The target is restriction endonuclease subunit S from Alteromonadales, possibly just one domain of it: MQLANVVTIKNGRTFATGIKAHPEPTHKVVQLRDVDERSIDWDRLVDIRIETNRKVGTLEQDQILIVAKGPEKSAVYIDEPAFNNVVATQHFLVLTVNDKETLLPKFLYHYLSSGPIQAWLNGNAGGSYQSSLSKTSLSKLPFPSLSIEQQSLVLEGVESVETEVQLYATLIRARKQQLDQIFSELLKR

The starting binder is a nanobody (VHH): EVQLVESGGGLVQAGGFLRLSCELRGSTFSMTLDAWFRQAPGKEREFVAGMLRGAFYAEFVKGRFTISRDNAKSTVYLQMSSLKPEDTAIYFCARFAVKRRGNRREVLEYWGRGTQVTVSS

Here is the predicted structure of the unmutated complex.
């Protein structure tokens, strides 16, 4: 099936005059510079003013941002937003799972972040690594039909691998500390 | 919540043996790195041995120490042999675990209070 069957995709907000801090703000904005691979730096968001009679779409828990512009189409999972008045710029696509009883938002996040899917996204972004990923292109992403139980098993595997990697990194750091001790002793001579 | 209690340190002659034990009390994690570190006077704390899926040793160990883990007793051991005066230090047990925090992983560190090992010539 296609991604659009299970997810609602919306463009981020366009700012015609750029983004500038406002003394009487109504919202905070997430820009590309505020995203560190997998997370938003909530404390550094620019405070802006949006004046409109229309409802302003804001970021909510369990949504996924995907970077639409540039060589990498990185995904960010919104776990616990720090504020309830945050908007994303047009450099992002905002994904909302239609039915959380059939699709786990975290499974979608890891699927989009996987190597094969990243390769697919770059191949459908219109040529070069710097092409924008459109809502239309993303809507056509092939998506597997898995039960909640199967999705949960995949997530357990992801958690186990990432935990193991982190603990090996800790071990590597401890082993390398011995080099610093060697040079510290040399300096004392 | 998590508490590490070392034992087995003491005074021993060069060439001797000691077995250090670390009882790990408190919550359980599915995967941990359990390790021994040491700190001699005037030096920084340094890695001695670690256990994750297998055993890993600092180069200075040179086969003299063996780390092992008994999951039934929640205990990690350091079997020390061919001890040298330069092995004199406070030996610390440590447990490293990973806690998920949103999209990020945080390494949690738990340390014992240490046990003194003194090797006389």
């Amino acid at each position: 099936m296609q991604l659009a069957n299970v997810v609602t995709i919306k463009n981020g907000r366009t700012f015609a005059t750029g983004i500038k801090a406002h003394p009487e703000p109504t919202h905070k904005v997430v820009q590309l510079r505020d995203v560190d691979e997998r997370s938003i730096d909530w404390d550094r968001l620019v405070d802006i003013r949006i004046e409109t009679n229309r409802k302003v779409g804001t970021l909510e828990q369990d949504q996924i941002l995907i970077v639409a512009k540039g060589p990498e189409k990185s995904a960010v999972y919104i776990d616990e937003p720090a504020f309830n008045n945050v908007v994303a710029t047009q450099h992002f696509l905002v994904l909302t799972v239609n039915d959380k009883e059939t699709l786990l938002p975290k499974f979608l996040y890891h699927y989009l972040s996987s190597g094969p899917i990243q390769a697919w996204l770059n191949g459908n972004a219109g040529g070069s690594y710097q092409s924008s990923l459109s809502k239309t292109s993303l809507s056509k992403l092939p998506f597997p039909s898995l039960s909640i139980e199967q999705q949960s098993l995949v997530l357990e595997g992801v958690e186990s691998v990432e935990t193991e990697v982190q603990l090996y990194a800790t071990l590597i750091r401890a082993r390398k500390q011995q080099l610093d001790q060697i040079f510290s002793e040399l300096l004392k001579r | 919540e998590v508490q590490l209690v070392e034992s087995g340190g003491g005074l021993v002659q060069a060439g001797g043996f000691l077995r250090l034990s670390c009882e790990l009390r408190g919550s359980t994690f599915s995967m941990t790195l359990d390790a021994w570190f040491r700190q001699a006077p005037g030096k920084e704390r340094e890695f001695v041995a670690g256990m994750l899926r297998g055993a890993f040793y600092a180069e200075f160990v040179k086969g003299r120490f063996t780390i092992s883990r008994d999951n039934a007793k929640s205990t990690v051991y350091l079997q020390m042999s061919s001890l040298k005066p330069e092995d004199t230090a406070i030996y610390f047990c440590a447990r490293f675990a990973v806690k998920r925090r949103g999209n990020r992983r945080e390494v949690l560190e738990y340390w014992g209070r240490g046990t003194q090992v003194t090797v006389s010539s």

The site centers on a target helix running from about Glu159 to Lys188. Its Leu167, Tyr168, Thr170, Leu171 and Ala174 form a mostly hydrophobic face, covered by the binder's Met31, Leu33, Phe37, Phe47, Leu52, Phe56 and Phe96. The binder's CDR3 loop reaches past the target's acidic Glu159 and Glu162 toward target Arg38 and Tyr77. Numbering is sequential along each chain, so it may differ from standard antibody schemes.

All structures and effects on binding here come from computer modelling, and none has been measured. Each mutant is compared with the parent sequence, meaning the best design up to that point.

## Mutant 1: positions 33, 57 and 104

The binder bearing Leu33→Phe + Tyr57→Leu + Arg104→Asp is predicted to engage the target less tightly than the parent sequence. In the parent, Leu33 rests on target Leu167, Thr170 and Leu171, Tyr57's backbone hydrogen-bonds to target Arg175, and Arg104 has no consistent partner. The mutant cannot be placed reliably, so the contacts don't reveal which swap is responsible.

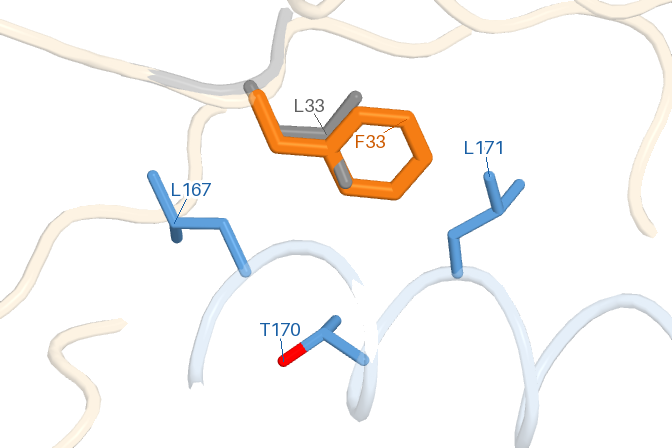
Leu33→Phe beside target Leu167, Thr170 and Leu171, with the old side chain gray, the new one orange and target residues blue. The close-ups each come from a single predicted structure, whose polar contacts are dashed; the description keeps to bonds found in a majority of the models.

## Mutant 2: positions 57, 97 and 107

Predicted binding strength for Tyr57→Val + Ala97→Ile + Val107→Phe is far lower than the parent's. Ala97 only grazes target Leu167, while Val107 lies against target Gln166. Enlarging both could crowd CDR3 against the helix, but no dependable structure emerges, and Tyr57 is replaced too.

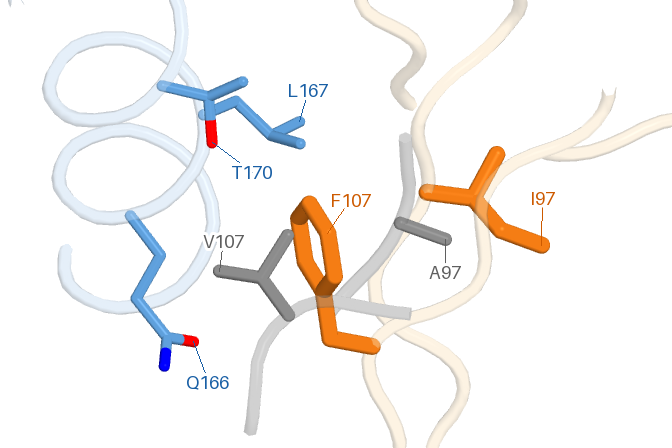
Val107→Phe and Ala97→Ile with target Gln166, Leu167 and Thr170.

## Mutant 3: positions 56, 58 and 103

With Phe56→His + Ala58→Ser + Asn103→Ser, computed binding moves upward. In CDR2, His56 keeps phenylalanine's contact with target Leu171 but loses Tyr168, and Ser58's hydroxyl adds a hydrogen bond to target Gln178. Ser103 retains asparagine's bonds to the backbone of target Arg38 and Tyr77.

Binder Arg104 also settles against target Ser39, while binder Lys43 loses its salt bridge to target Glu185. No swap can be credited alone, and all three carry forward.

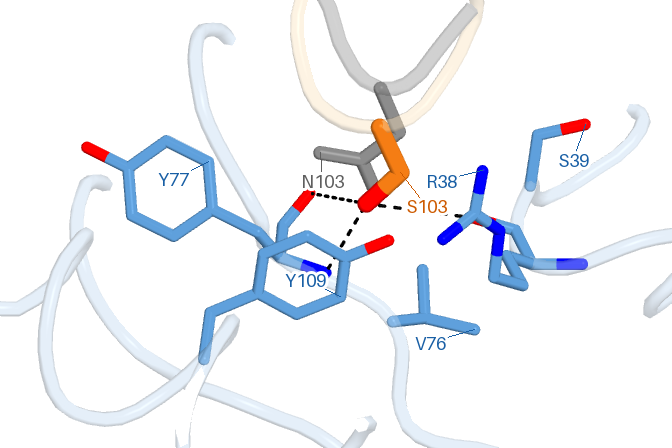
Asn103→Ser with target Arg38, Ser39, Tyr77 and Tyr109.

## Mutant 4: positions 100 and 105

The Arg100→Tyr + Arg105→Tyr binder is modelled as holding the target more tightly than its parent. The arginines formed salt bridges with target Glu159 and Glu162, respectively, but Arg105 also sat near the target's positive Arg38. Tyr100 now packs against target His110 and Glu159 and hydrogen-bonds to His110. Tyr105 lies on target Glu162 and Gln166 and hydrogen-bonds to Gln166.

Tyrosine plausibly suits this mixed-charge patch because it offers a broad ring and a hydroxyl without charge repulsion. Both swaps join the parent sequence.

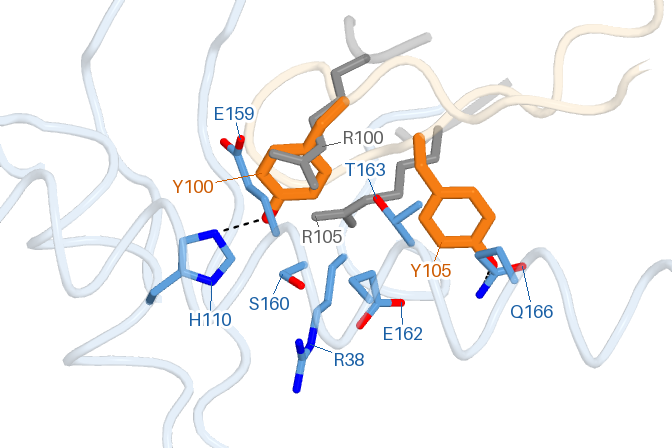
Arg100→Tyr and Arg105→Tyr with target Arg38, His110, Glu159, Glu162 and Gln166.

## Mutant 5: positions 96 and 103

For Phe96→Asn + Ser103→Leu, expected affinity falls far below the parent's. Phe96 covers target Thr170, and Ser103 by now sits against target Tyr109. The mutant has no trustworthy placement. Losing aromatic cover on the helix could be the cause, as could a bulkier, greasier residue at the CDR3 tip.

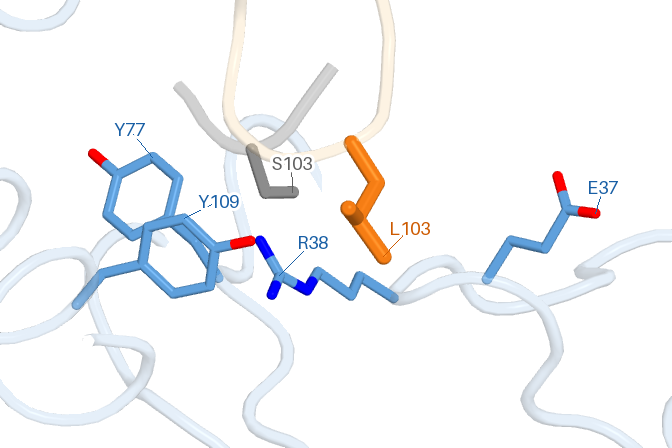
Ser103→Leu overlaid on the parent's pose, near target Arg38, Tyr77 and Tyr109.

## Mutant 6: positions 56, 57 and 105

His56→Tyr + Tyr57→Ser + Tyr105→Arg sends predicted binding downward. Tyr56 still touches target Leu171, and Ser57 makes a backbone hydrogen bond to target Arg175. Arg105 recovers the salt bridge with target Glu162, but gives up Gln166 and again approaches Arg38. Binder Tyr100 trades its bond to target His110 for one to Glu162.

This fits the idea that a salt bridge is poor compensation beside a like charge, though the other swaps may contribute.

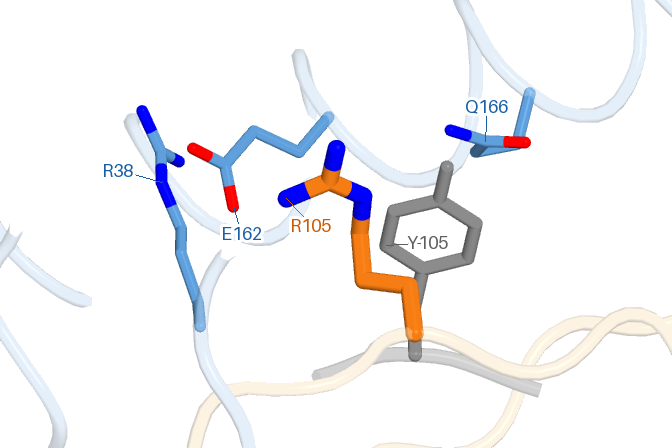
Tyr105→Arg with target Arg38, Glu162 and Gln166.

## Mutant 7: positions 33, 102 and 103

The binder with Leu33→Lys + Gly102→His + Ser103→Tyr is expected to engage much less tightly than the parent. Lysine brings a charge to the hydrophobic patch around target Leu167 and Leu171. The other swaps put rings where Gly102 skims target Tyr77, Lys106, Tyr109 and His110 and Ser103 meets Tyr109. Either change could be disruptive, but the modelled complex is too uncertain to tell.

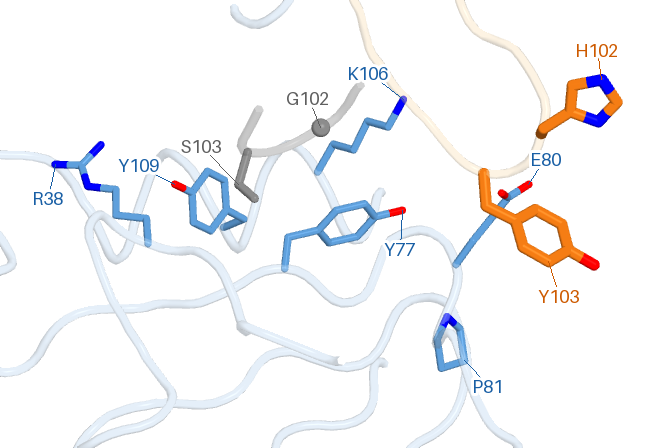
Ser103→Tyr and Gly102→His overlaid on the parent's pose, near target Arg38, Tyr77, Lys106 and Tyr109.

## Mutant 8: positions 53 and 56

Computed binding strength for Arg53→His + His56→Asn seems level with the parent's. His53 replaces the salt bridge to target Glu164 with a hydrogen bond and packing, and stays against Tyr168. Asn56 still touches target Leu171. Apparently neither the charge at 53 nor the ring at 56 is essential. The parent stays unchanged.

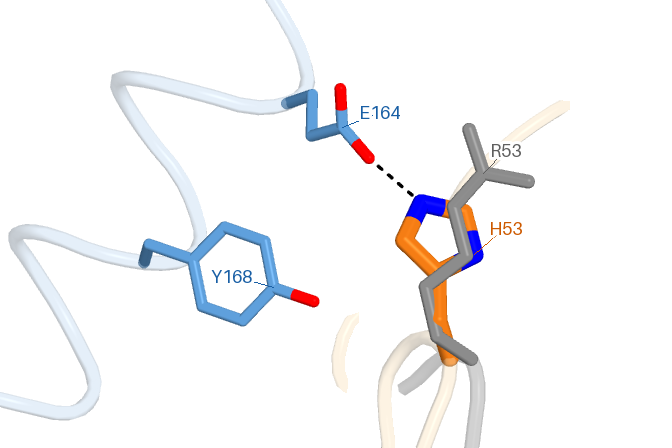
Arg53→His with target Glu164 and Tyr168.

## Mutant 9: positions 32, 52 and 103

With Thr32→Phe + Leu52→Pro + Ser103→Arg, predicted binding drops steeply. Thr32 only brushes target Leu167, but Leu52 packs against both Leu167 and Tyr168. Proline could remove that packing and distort CDR2, and arginine is another large replacement for Ser103 beside target Tyr109. Without a credible structure, these remain inferences.

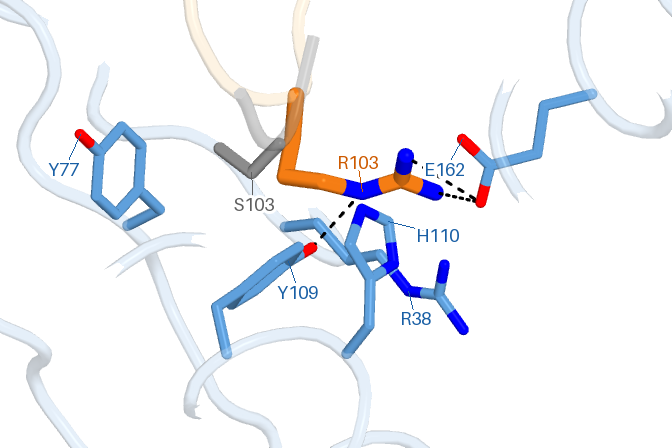
Ser103→Arg with target Arg38, Tyr77, Tyr109, His110 and Glu162.

## Mutant 10: positions 33 and 58

The Leu33→Ile + Ser58→Ala binder is predicted to hold on less tightly than the parent. Ile33 reaches the same target residues as leucine (Leu167, Thr170 and Leu171), though its branching near the backbone may change the fit. Ala58 cannot hydrogen-bond to target Gln178, and binder Tyr100 loses its bond to target His110. The cost can't be assigned to either swap.

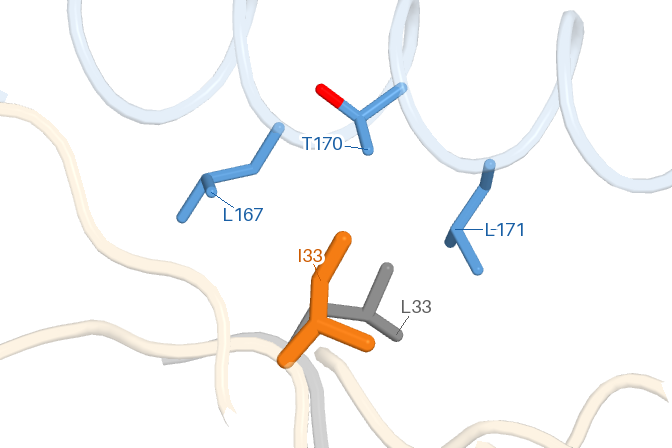
Leu33→Ile with target Leu167, Thr170 and Leu171.

## Mutant 11: positions 32 and 52

Modelled affinity for Thr32→Ser + Leu52→Phe is about the same as the parent's. Ser32 stays at the fringe of target Leu167. Phe52 keeps target Leu167 and Tyr168 and extends to Glu164, while binder Leu33 slips off Leu167. A larger hydrophobe seems to fit at 52 without a net gain, so neither swap is kept.

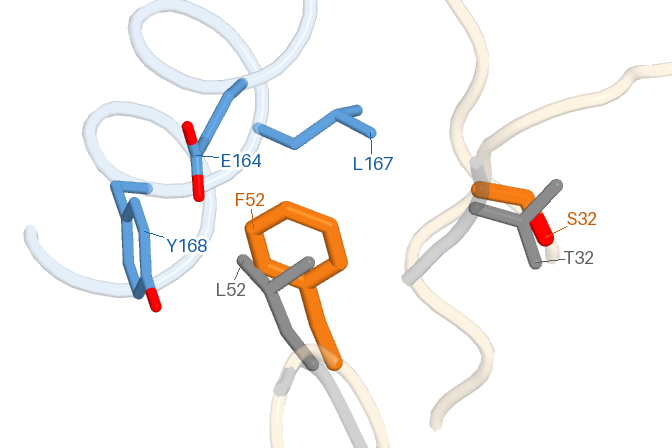
Leu52→Phe and Thr32→Ser with target Glu164, Leu167 and Tyr168.

## Mutant 12: positions 33, 100 and 101

Leu33→Phe + Tyr100→Asn + Arg101→Ser leaves predicted binding essentially unmoved. Phe33 covers the same patch as leucine, which suggests that mutant 1 suffered more from its swaps at 57 or 104. Asn100 loses target His110 but hydrogen-bonds to Glu159, and position 101 hardly reaches target Asp79 with either side chain. The parent is retained.

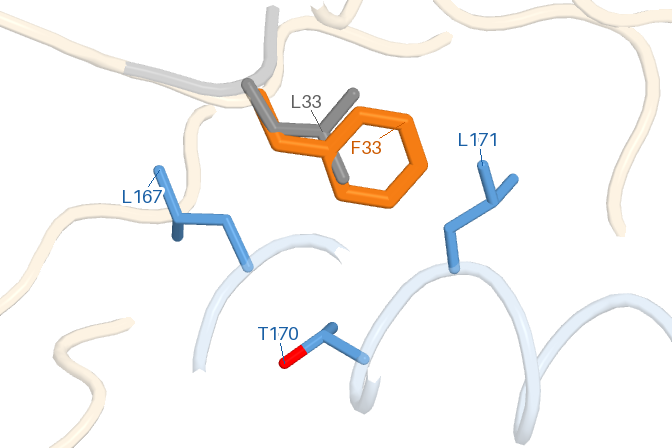
Leu33→Phe with target Leu167, Thr170 and Leu171.

## Mutant 13: positions 102 and 103

The binder bearing Gly102→Arg + Ser103→Asp is computed to engage more tightly than the parent. Where glycine made only glancing contacts, Arg102 packs on target Trp42 and Ala82 and forms backbone-to-backbone hydrogen bonds with Asp79 and Glu80. Asp103 leaves target Tyr109 for Ser39 and Trp42, hydrogen-bonding to Trp42 and the Ile40 backbone. Binder Tyr100 shifts from target His110 and Glu159 to Tyr77.

The CDR3 tip appears to have found a fuller fit against the target's loops, with no salt bridge from either new charge. Both swaps carry forward.

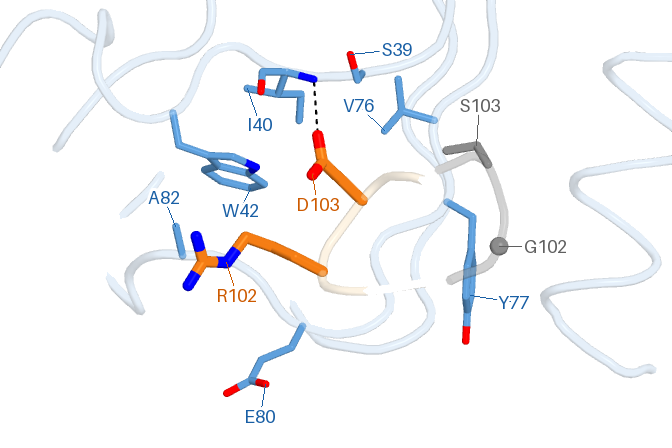
Ser103→Asp and Gly102→Arg, with the earlier binder overlaid on the mutant's pose, near target Ser39, Ile40, Trp42, Glu80 and Ala82.

## Mutant 14: positions 33 and 97

Predicted binding strength for Leu33→Ser + Ala97→Leu is far below the parent's, and no reliable arrangement is found. Serine is probably too small and polar to cover target Leu167, Thr170 and Leu171. Leucine adds bulk at 97, beside target Leu167, echoing mutant 2. Either could account for the loss.

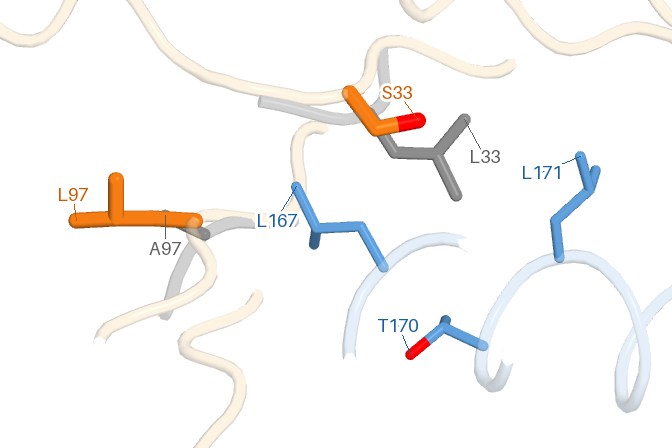
Leu33→Ser and Ala97→Leu overlaid on the parent's pose, with target Leu167, Thr170 and Leu171.

## Mutant 15: positions 31, 104 and 105

With Met31→Phe + Arg104→Leu + Tyr105→Phe, computed binding heads sharply downward. In the parent, flexible Met31 fits against target Thr163, Glu164 and Leu167. Arg104 touches target Ser39 and bonds to the Ile40 backbone, while Tyr105 now hydrogen-bonds to target His110 and Glu159.

Leucine and phenylalanine side chains cannot supply such bonds, and a rigid ring may fit poorly at 31. The mutant's placement is too doubtful to separate these effects.

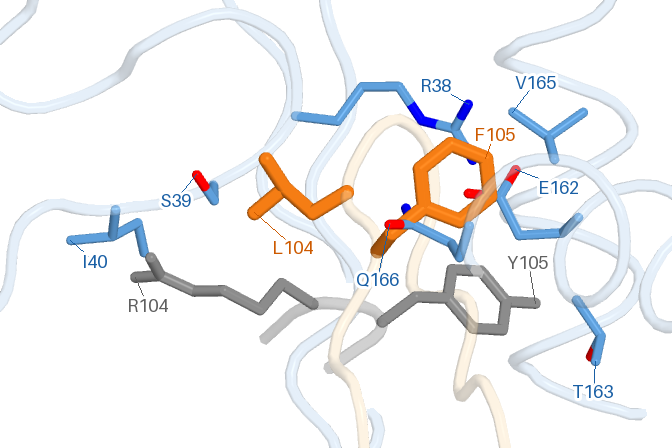
Tyr105→Phe and Arg104→Leu overlaid on the parent's pose, near target Ser39, Ile40, Glu162 and Gln166.

## Mutant 16: positions 58, 101 and 103

The Ser58→Ala + Arg101→Tyr + Asp103→Ser binder is predicted to grip more tightly than the parent. Ala58 gives up the hydrogen bond to target Gln178, so that bond looks dispensable. Tyr101 just grazes target Asp79 and Glu80, where arginine had no steady partner. Ser103 leaves target Ser39, Ile40 and Trp42 to hydrogen-bond with the Tyr77 backbone and, through its own backbone, with Asp79.

Binder Arg102 trades packing on target Trp42 for a backbone hydrogen bond, and binder Glu44 gains one to target Gln181. The contacts don't single out a cause, and all three swaps are kept.

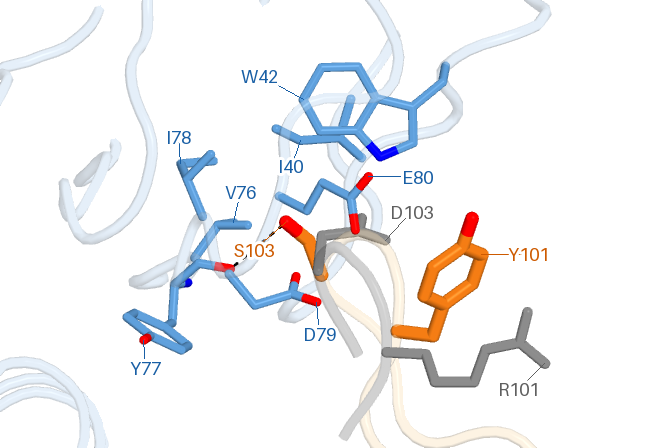
Asp103→Ser and Arg101→Tyr with target Ile40, Trp42, Tyr77, Asp79 and Glu80.

## Mutant 17: positions 102 and 105

Expected binding strength for Arg102→Gly + Tyr105→Leu is far lower than the parent's. Gly102 loses the backbone bonds to target Trp42 and Asp79 and the packing on Ala82. Leu105 keeps only target Gln166, shedding the hydrogen bonds to His110 and Glu159. Binder Tyr100 also comes off target Tyr77. The loop seems to lose its anchoring on both sides.

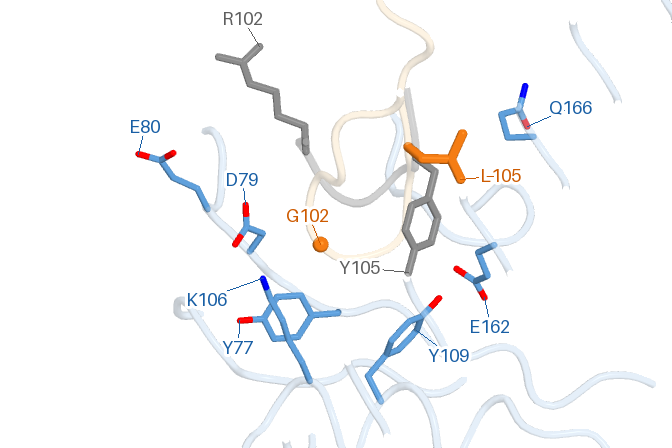
Tyr105→Leu and Arg102→Gly with target Tyr77, Asp79, Glu162 and Gln166.

## What this target wants

The best design is mutant 16, which has a confidently modelled interface and far stronger predicted binding than the start. Its net swaps are Phe56→His + Arg100→Tyr + Arg101→Tyr + Gly102→Arg + Asn103→Ser + Arg105→Tyr.

Its sequence is: EVQLVESGGGLVQAGGFLRLSCELRGSTFSMTLDAWFRQAPGKEREFVAGMLRGAHYAEFVKGRFTISRDNAKSTVYLQMSSLKPEDTAIYFCARFAVKYYRSRYEVLEYWGRGTQVTVSS

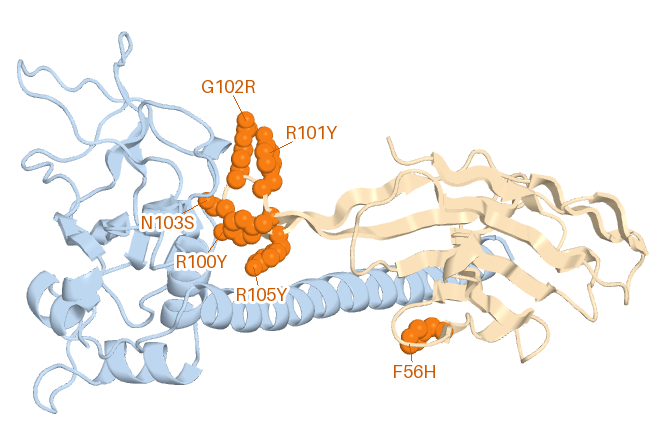
The whole final complex, with the target pale blue, the binder pale orange and side chains that differ from the start as orange spheres.

The predictions favor hydrophobic cover for the target helix from Leu167 to Ala174, supplied by binder Met31, Leu33, Phe37, Phe47, Leu52 and Phe96. Leucine or phenylalanine seems acceptable at 33 and 52, while binder positions 53 and 56 tolerate different polar residues.

In the binder's CDR3, they favor Tyr105 for packing and hydrogen bonding around target His110, Glu159, Glu162 and Gln166. They also favor Arg102 against target Trp42, Asp79 and Ala82, and a small hydrogen-bonding residue such as serine at 103. Tyr100 lies on target Tyr77, although asparagine was tolerated in an earlier parent.

Swaps always came in groups, so the cautions are inferences. On the binder, the predictions argue against charged or small polar residues at 33, bulk at 97 or 103, and proline at 52. Every mutant that replaces Tyr57, Phe96, Arg104 or Tyr105 is also predicted to bind more weakly, so those are best left in place.